Side-chain replacements in a minibinder against dual specificity protein phosphatase 23

A binder for this site on dual specificity protein phosphatase 23 had to cover hydrophobic side chains while also accommodating the polar backbone of nearby loops. The first task calls for a close fit in shape, and the second for well-placed hydrogen-bonding groups. Every structure and every effect on binding described here came from computation, not experiment.

Target sequence: MTSAQPPNFSWVAPKKLAGMAMPRMPAHYQFLLENGIQHLVSLCERKPPHHDTCPGVKLHRIKIEDFCAPSMDQIKRFLSIVEEANSKGEGVAVHCMLGFGRTGTMLACYL

Starting binder, 64 residues: MSEEEKLEKMIEDNQRMYDRLAKRIAKMSKDDPDYKKYLRIKGIYAEEIFALIIELAAHRLQQQ

Here is the predicted structure of the unmutated complex.
């Protein structure tokens, strides 16, 4: 069983919510499972590759157009997914597009 | 201010800048030499808004 940390993976709320860049290989999904993450929220217009190799991770697609902020409906869907998953003791990862691993980079620039 | 209130204000501030840029871009020709520049800046604000929403969600989860 092979796992590898996804690009720019970081917990923002331990065991509950993590940010990452787009997964690129089956090993990235195995890492999510090993860390209690059974939900991946994909914000990209493109579907993350190899998701179907790991049915233990449920894919939630909230497609946001490039250069656009999320709508209120998209924010509500995201928060609902996190709340429901966490109520069952399941973690959530969210990934943006290729955006430079923007989740991690934005936090670093912010500090 | 509480951490939650700080995050909410930052989201509002970034939303205001995003909205200004979106309105300006809507009036621009796509052939304008600055069109792609303003799109990129708008995208930076859009990503900042979502990063702050993630932080707010994380903060609220840690209060449980």
């Amino acid at each position: 069983m092979t796992s590898a940390q996804p690009p720019n993976f970081s917990w923002v709320a331990p065991k509950k919510l993590a940010g990452m860049a787009m997964p690129r290989m089956p090993a990235h999904y195995q890492f999510l499972l090993e860390n209690g993450i059974q939900h991946l929220v994909s914000l990209c217009e493109r579907k993350p590759p190899h998701h179907d190799t790991c049915p233990g991770v449920k894919l939630h697609r909230i497609k946001i157009e490039d250069f656009c902020a999320p709508s209120m409906d998209q924010i509500k869907r995201f928060l609902s997914i996190v709340e429901e998953a966490n109520s069952k003791g399941e973690g959530v990862a969210v990934h943006c597009m290729l955006g430079f691993g923007r989740t991690g980079t934005m936090l670093a620039c912010y500090l | 201010m509480s951490e939650e209130e700080k995050l909410e204000k930052m989201i509002e501030d970034n939303q205001r800048m995003y909205d200004r840029l979106a309105k300006r871009i809507a009036k621009m020709s796509k052939d304008d030499p600055d069109y792609k520049k303003y799109l990129r800046i708008k995208g930076i604000y859009a990503e900042e808004i979502f990063a702050l929403i993630i932080e707010l969600a994380a903060h609220r989860l840690q209060q449980q």

The binder made most of its contacts through its second helix. Its L39, K42 and A46 lay against the target loop F67 to A69, joined by Y18 from the first helix. Farther along, binder F50, I53, I54 and A58 covered a hydrophobic surface that included target V12, L43, I75 and F78, and binder L61 met target K16. This sequence was the first running best.

The first design carried E48D, in the second helix, and was predicted to come out level with the running best if tested. The glutamate had no steady partner, and the shorter aspartate only grazed target M106. Little changed at the interface, and the replacement was not kept.

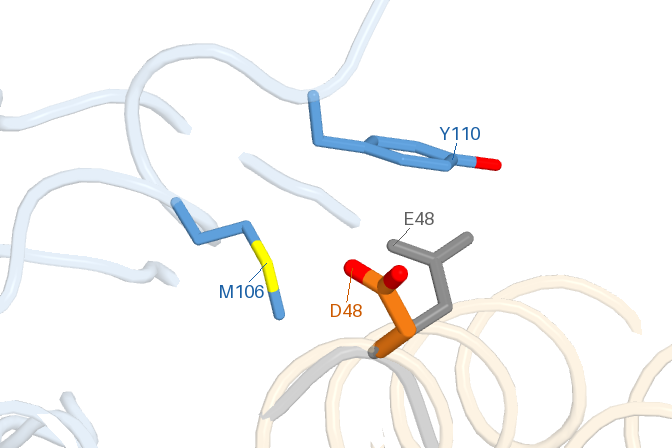
E48D is shown near target M106 and Y110, with the old side chain gray, the new one orange and target residues blue. In every panel, a dashed line is a polar contact in that particular model; the text follows the consensus of the predictions, so the two can differ.

Benchmarked against the running best, the Y18F and L39I variant ranked lower for predicted binding. Binder Y18 had rested on target C68 and A69 and hydrogen-bonded to the A69 backbone, while binder L39 had leaned on target F67. The variant could not be placed reliably. Losing the tyrosine hydroxyl was a plausible cause, though this design did not separate the two replacements.

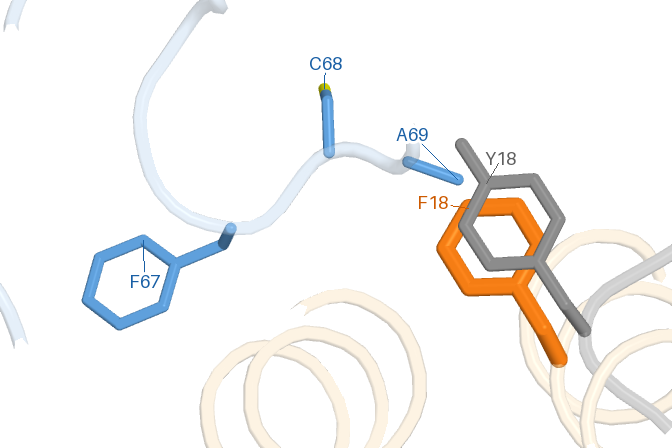
Y18F is shown with target F67, C68 and A69.

L39M with E47L, both in the second helix: no predicted change in binding. Methionine covered target F67 as leucine had, and binder position 47 traded a faint contact with target G99 for faint ones with L107 and A108. The new leucine apparently found little surface to bury.

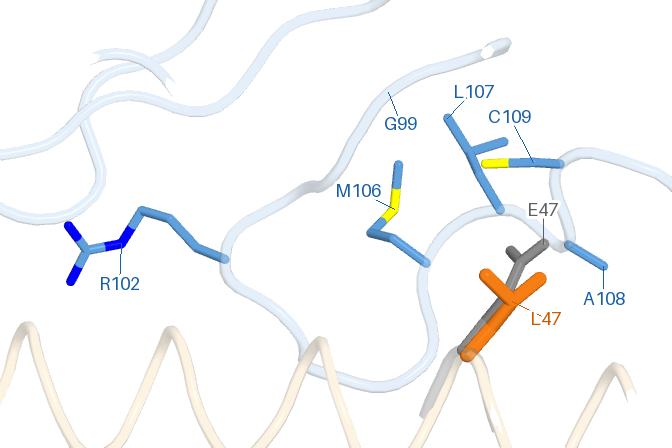
E47L is shown near target G99, L107 and A108.

Should the binder carry L39I and E48N, its affinity was expected to hold steady. Isoleucine still met target F67, and asparagine brushed target G104, T105 and A108. The binder shifted, bringing its I49 onto target P70 while its K42 stopped packing against target F67, changes that may have offset each other.

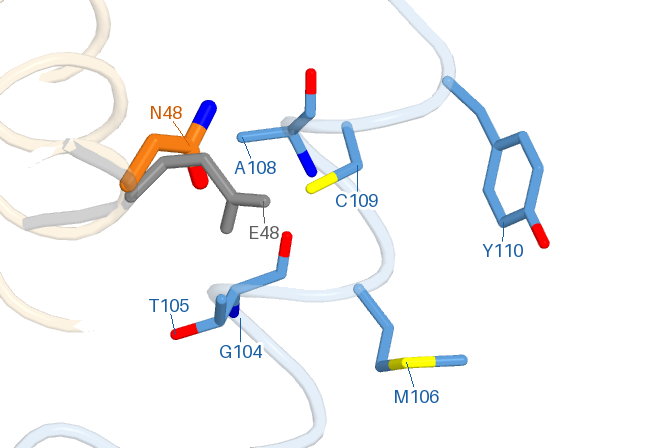
E48N is shown near target G104, T105 and A108.

According to the structural model, M10L left binding unaffected. Neither side chain at this first-helix position made lasting contact with the target, so exchanging one hydrophobic group for another probably had little to act on.

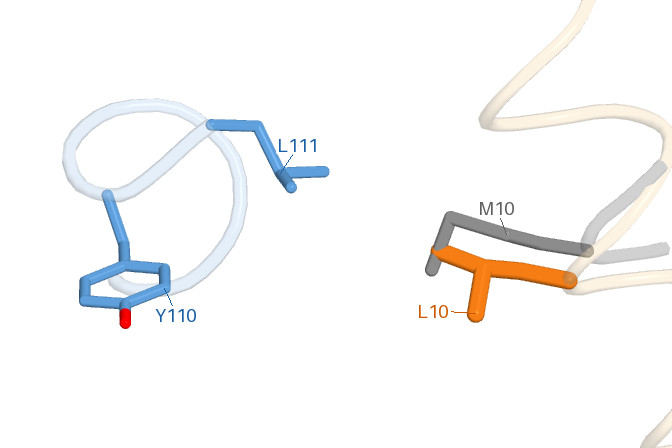
M10L is shown with target Y110 and L111.

For the I44M and F50A variant, the expectation was weaker binding than the running best's. Binder I44 had only skimmed target M106, whereas binder F50 had sat against target L43, P70 and F78. No dependable arrangement of the complex emerged. Cutting that ring back to a methyl group probably left a hydrophobic gap, although I44M may have contributed.

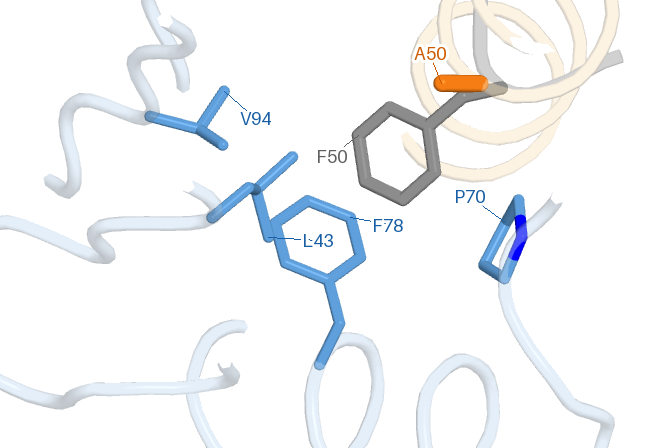
F50A is shown among target L43, P70, F78 and V94.

If tested, a design with A46T and A57S was predicted to fall behind the running best. Binder A46 had fitted against target C68 and A69, and binder A57 had lightly touched target L79. The variant's position on the target was uncertain. Branched threonine may have crowded the loop, or serine's hydroxyl may have suited its nonpolar surroundings poorly.

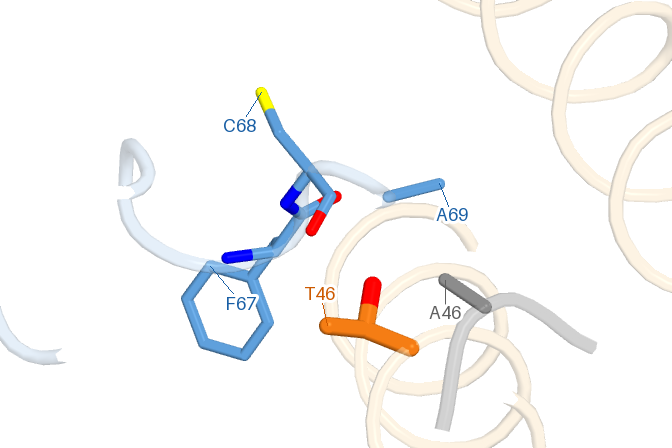
A46T is shown beside target F67, C68 and A69.

Set against the running best, still the starting sequence, L39I alone ranked equally for predicted binding. Isoleucine preserved the contact with target F67, though binder K42 lost its packing there. This tolerance pointed to Y18F, alone or in combination, as the source of the earlier pair's decline.

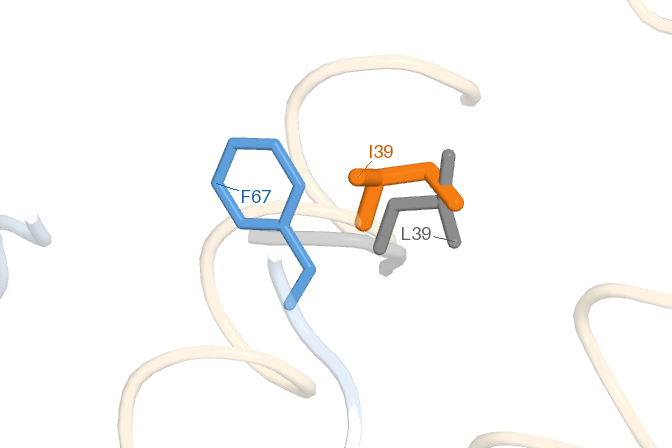
L39I is shown beside target F67.

F50M with L61A: a much better binder, by prediction. Methionine kept the ring's contacts with target L43, P70 and F78 and added F100. Alanine retained both the packing and the backbone hydrogen bond with target K16. The binder also shifted, bringing its I49 onto target P70 and its I53 and A57 onto target F78. A flexible side chain at 50, a smaller one at 61, or both may have let the helix settle more snugly. The pair was carried forward.

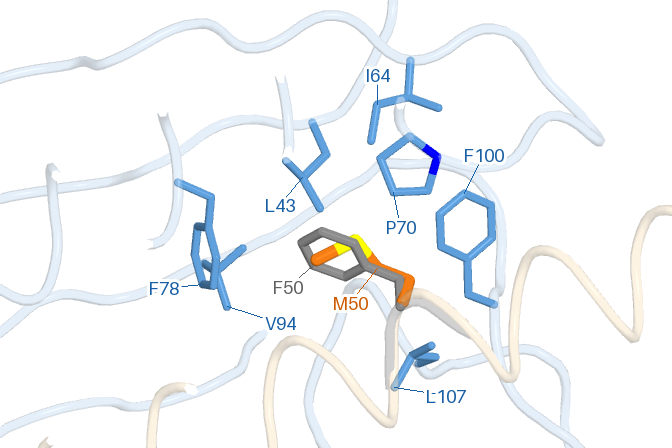
F50M is shown among target residues including L43, P70, F78 and F100.

Should this binder also carry I53V, its affinity was predicted to rise. Valine, one carbon smaller, met the same target residues, I75 and F78. The contacts alone did not explain the gain, though less bulk may have eased the fit. I53V joined the running best.

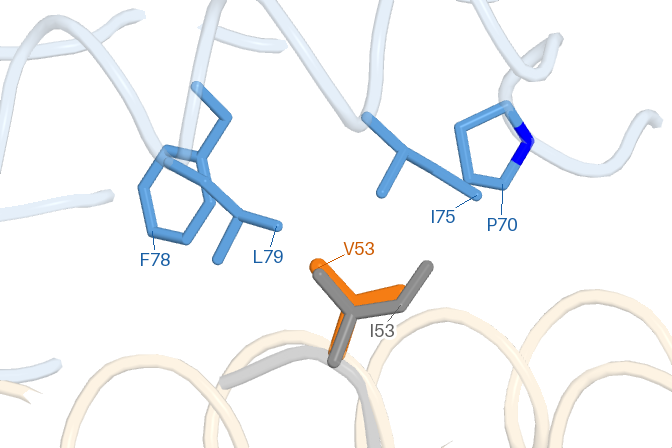
I53V is shown with target P70, I75, F78 and L79.

In the structural model, Y18F with A61L sharply decreased binding. Phenylalanine stayed against target C68 and A69 but could not form the hydrogen bond. Leucine reached target V82 and N86 as well as K16, yet lost its backbone bond to K16, and binder A57 came away from target F78. Extra packing apparently failed to repay these losses, though neither replacement could be blamed alone.

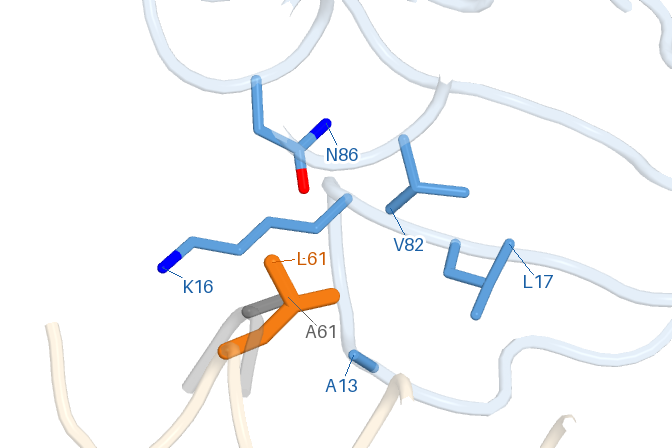
A61L is shown near target K16, V82 and N86.

For the A57M and A58L variant, binding was expected to be far weaker than the running best's. The alanines had lain against target F78 and V12, respectively, and the enlarged binder could not be positioned with confidence. This face of the helix probably sat too close to the target for one or both larger groups.

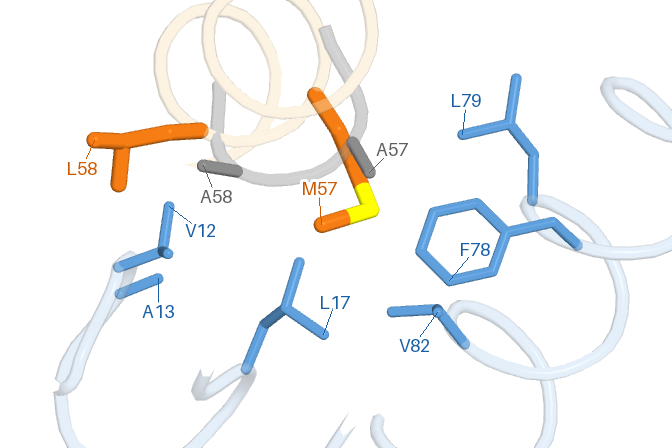
A57M and A58L are shown near target V12, A13 and F78.

If put to the test, Q15F with E47D was predicted to come out ahead of the running best. In the first helix, glutamine had only brushed target P70, M72 and I75, whereas phenylalanine packed against target A69 and I75. Binder position 47 gave up packing on target A108 for light contact with the G99 to G101 loop, and binder I54 lost target F100. Either the added hydrophobic cover or the shorter acid could have helped. Both were carried forward.

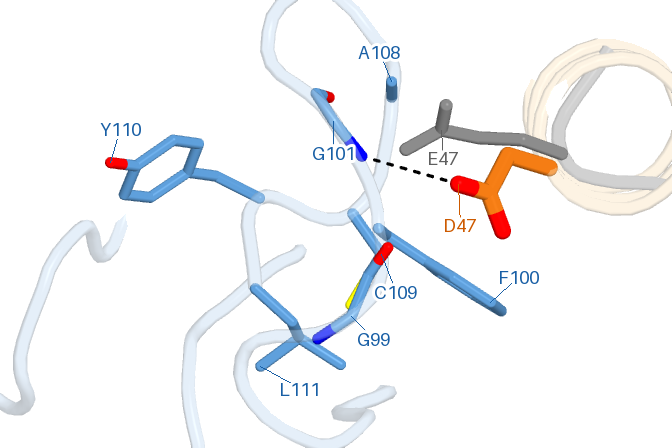
E47D is shown near target G99, F100, G101 and A108.

Compared with the running best, the A57N variant ranked far lower for predicted binding. Alanine's methyl group had rested on target F78, and with asparagine no reliable placement was found. This lone replacement suggested that a larger, polar group fitted badly there, since a buried amide needs both room and hydrogen-bond partners.

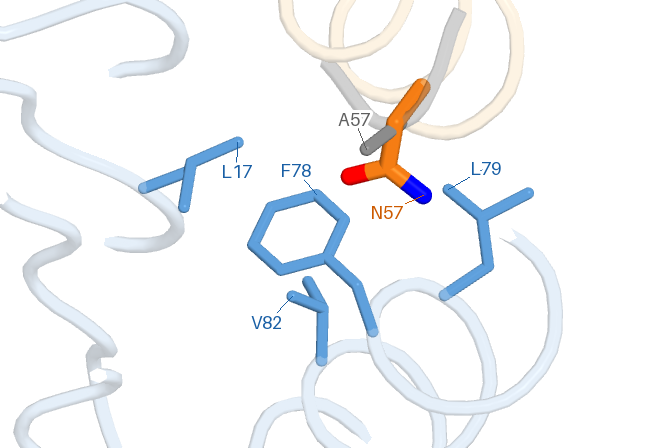
A57N is shown with target L17, F78, L79 and V82.

L56M: no change in computed binding. Both side chains barely reached target L79 from the second helix, as might be expected of a tolerant position at the rim of the interface.

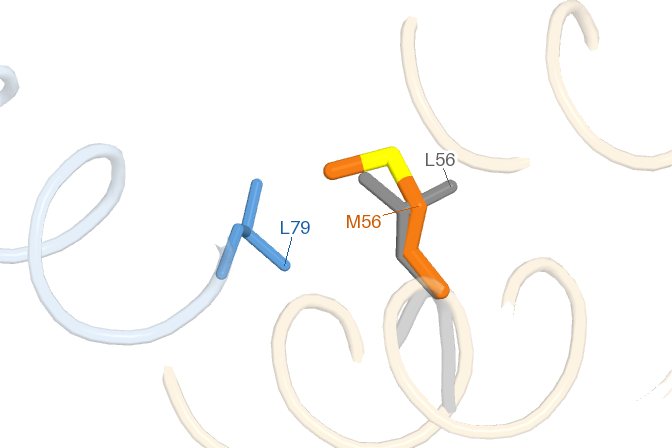
L56M is shown beside target L79.

Were the binder to carry K42R and Q64E, its modelled affinity would stay about the same. Lysine had packed on target F67 and bonded to its backbone, while arginine only grazed target F67 and C68. At the binder's tail, glutamate kept a light contact with target K16 but not with E83 or N86. Binder I49 also lost target A69. The contacts did not explain why these losses cost so little.

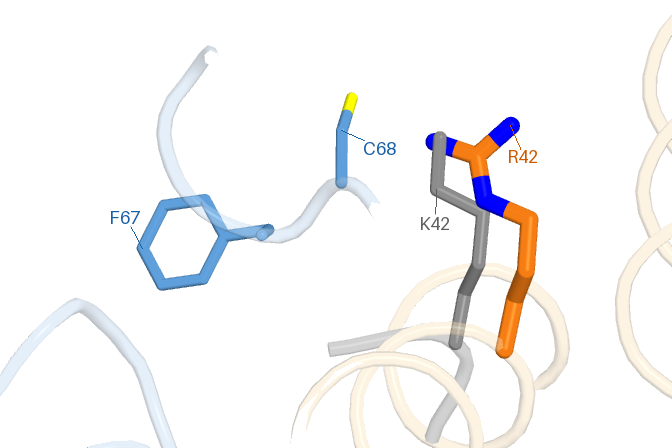
K42R is shown beside target F67 and C68.

According to the model, F15S with E48K left binding essentially unchanged. Serine gave up the ring's packing on target A69 and I75 and just reached M72, while lysine lost glutamate's slight contact with target T103. Binder L56 gained packing on target L79, and binder I54 lost target V94. The ring at 15 thus seemed dispensable, at least alongside E48K.

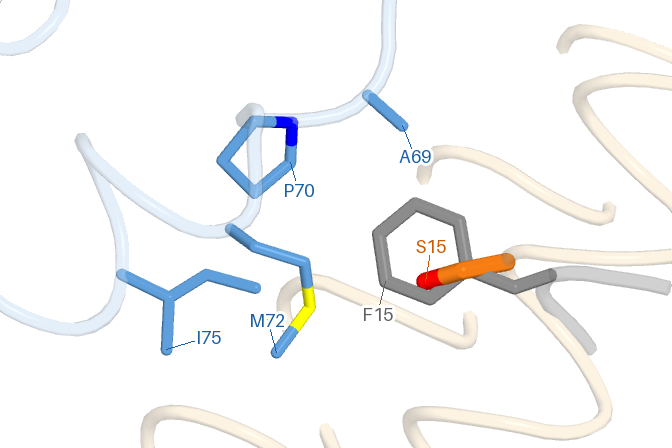
F15S is shown with target A69, P70, M72 and I75.

For the D47F and R60W variant, weaker binding than the running best's was expected. In place of glancing contacts, the new second-helix rings packed on target F100 and L79, respectively. Binder I54 regained target F100 and binder Q64 formed a backbone hydrogen bond with target K16, while binder I49 lost target A69. The added contacts did not account for the decline, and the pair was dropped.

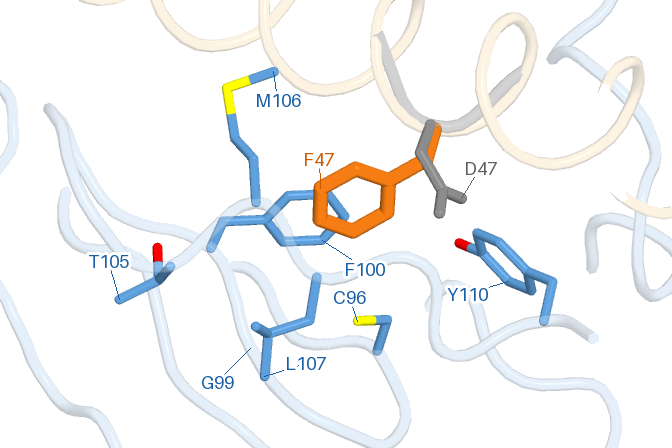
D47F is shown near target G99, F100 and Y110.

If tested, Y18H was predicted to come out even with the running best. Histidine lost the packing on target C68 but kept both the packing and the hydrogen bond with A69, plausibly because a ring nitrogen can donate as tyrosine's hydroxyl does. Binder D47 gained a bond to the backbone of target C109 and packing on Y110, and binder I54 met target F100. The replacement was not kept.

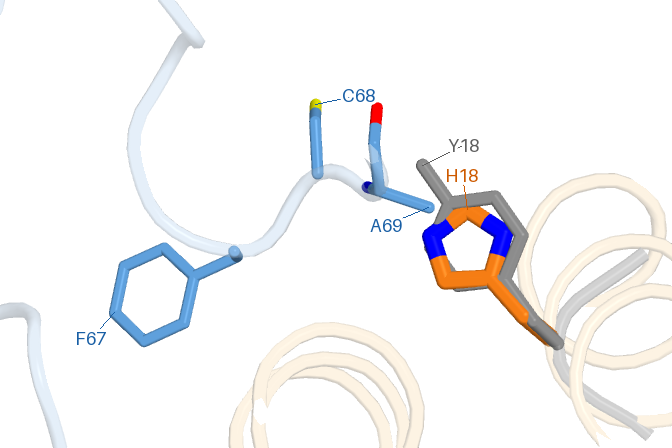
Y18H is shown with target F67, C68 and A69.

The best design overall combined Q15F, E47D, F50M, I53V and L61A, and its predicted binding, in a confidently modelled complex, was far better than the start's.

Final sequence: MSEEEKLEKMIEDNFRMYDRLAKRIAKMSKDDPDYKKYLRIKGIYADEIMALVIELAAHRAQQQ

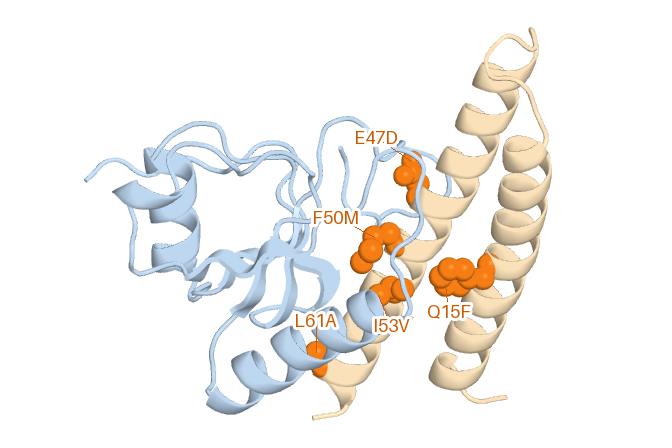
The final complex is shown with the target pale blue, the binder pale orange and the side chains changed from the start as orange spheres.

The predictions favored a closely fitted hydrophobic helix face, with binder M50, V53 and I54 covering the surface around target F78 and binder I49 lying on target A69 and P70. Moderate size suited this core: valine beat isoleucine at 53, and methionine at 50 brought a large gain when paired with alanine at 61. Alanines at binder 46, 57, 58 and 61 appeared to allow close approach, although only 57 was examined alone. Along the target's F67 to A69 loop, the predictions favored a ring able to donate a hydrogen bond at binder 18, and accepted leucine, isoleucine or methionine at 39. Binder 15 and 42 made contacts but tolerated change, and 10, 48 and 56 seemed to matter little. The models argued most clearly against asparagine at 57. Paired replacements also warned against enlarging the other interface alanines, truncating 50, removing the donor at 18, and adding aromatic bulk at 47 and 60.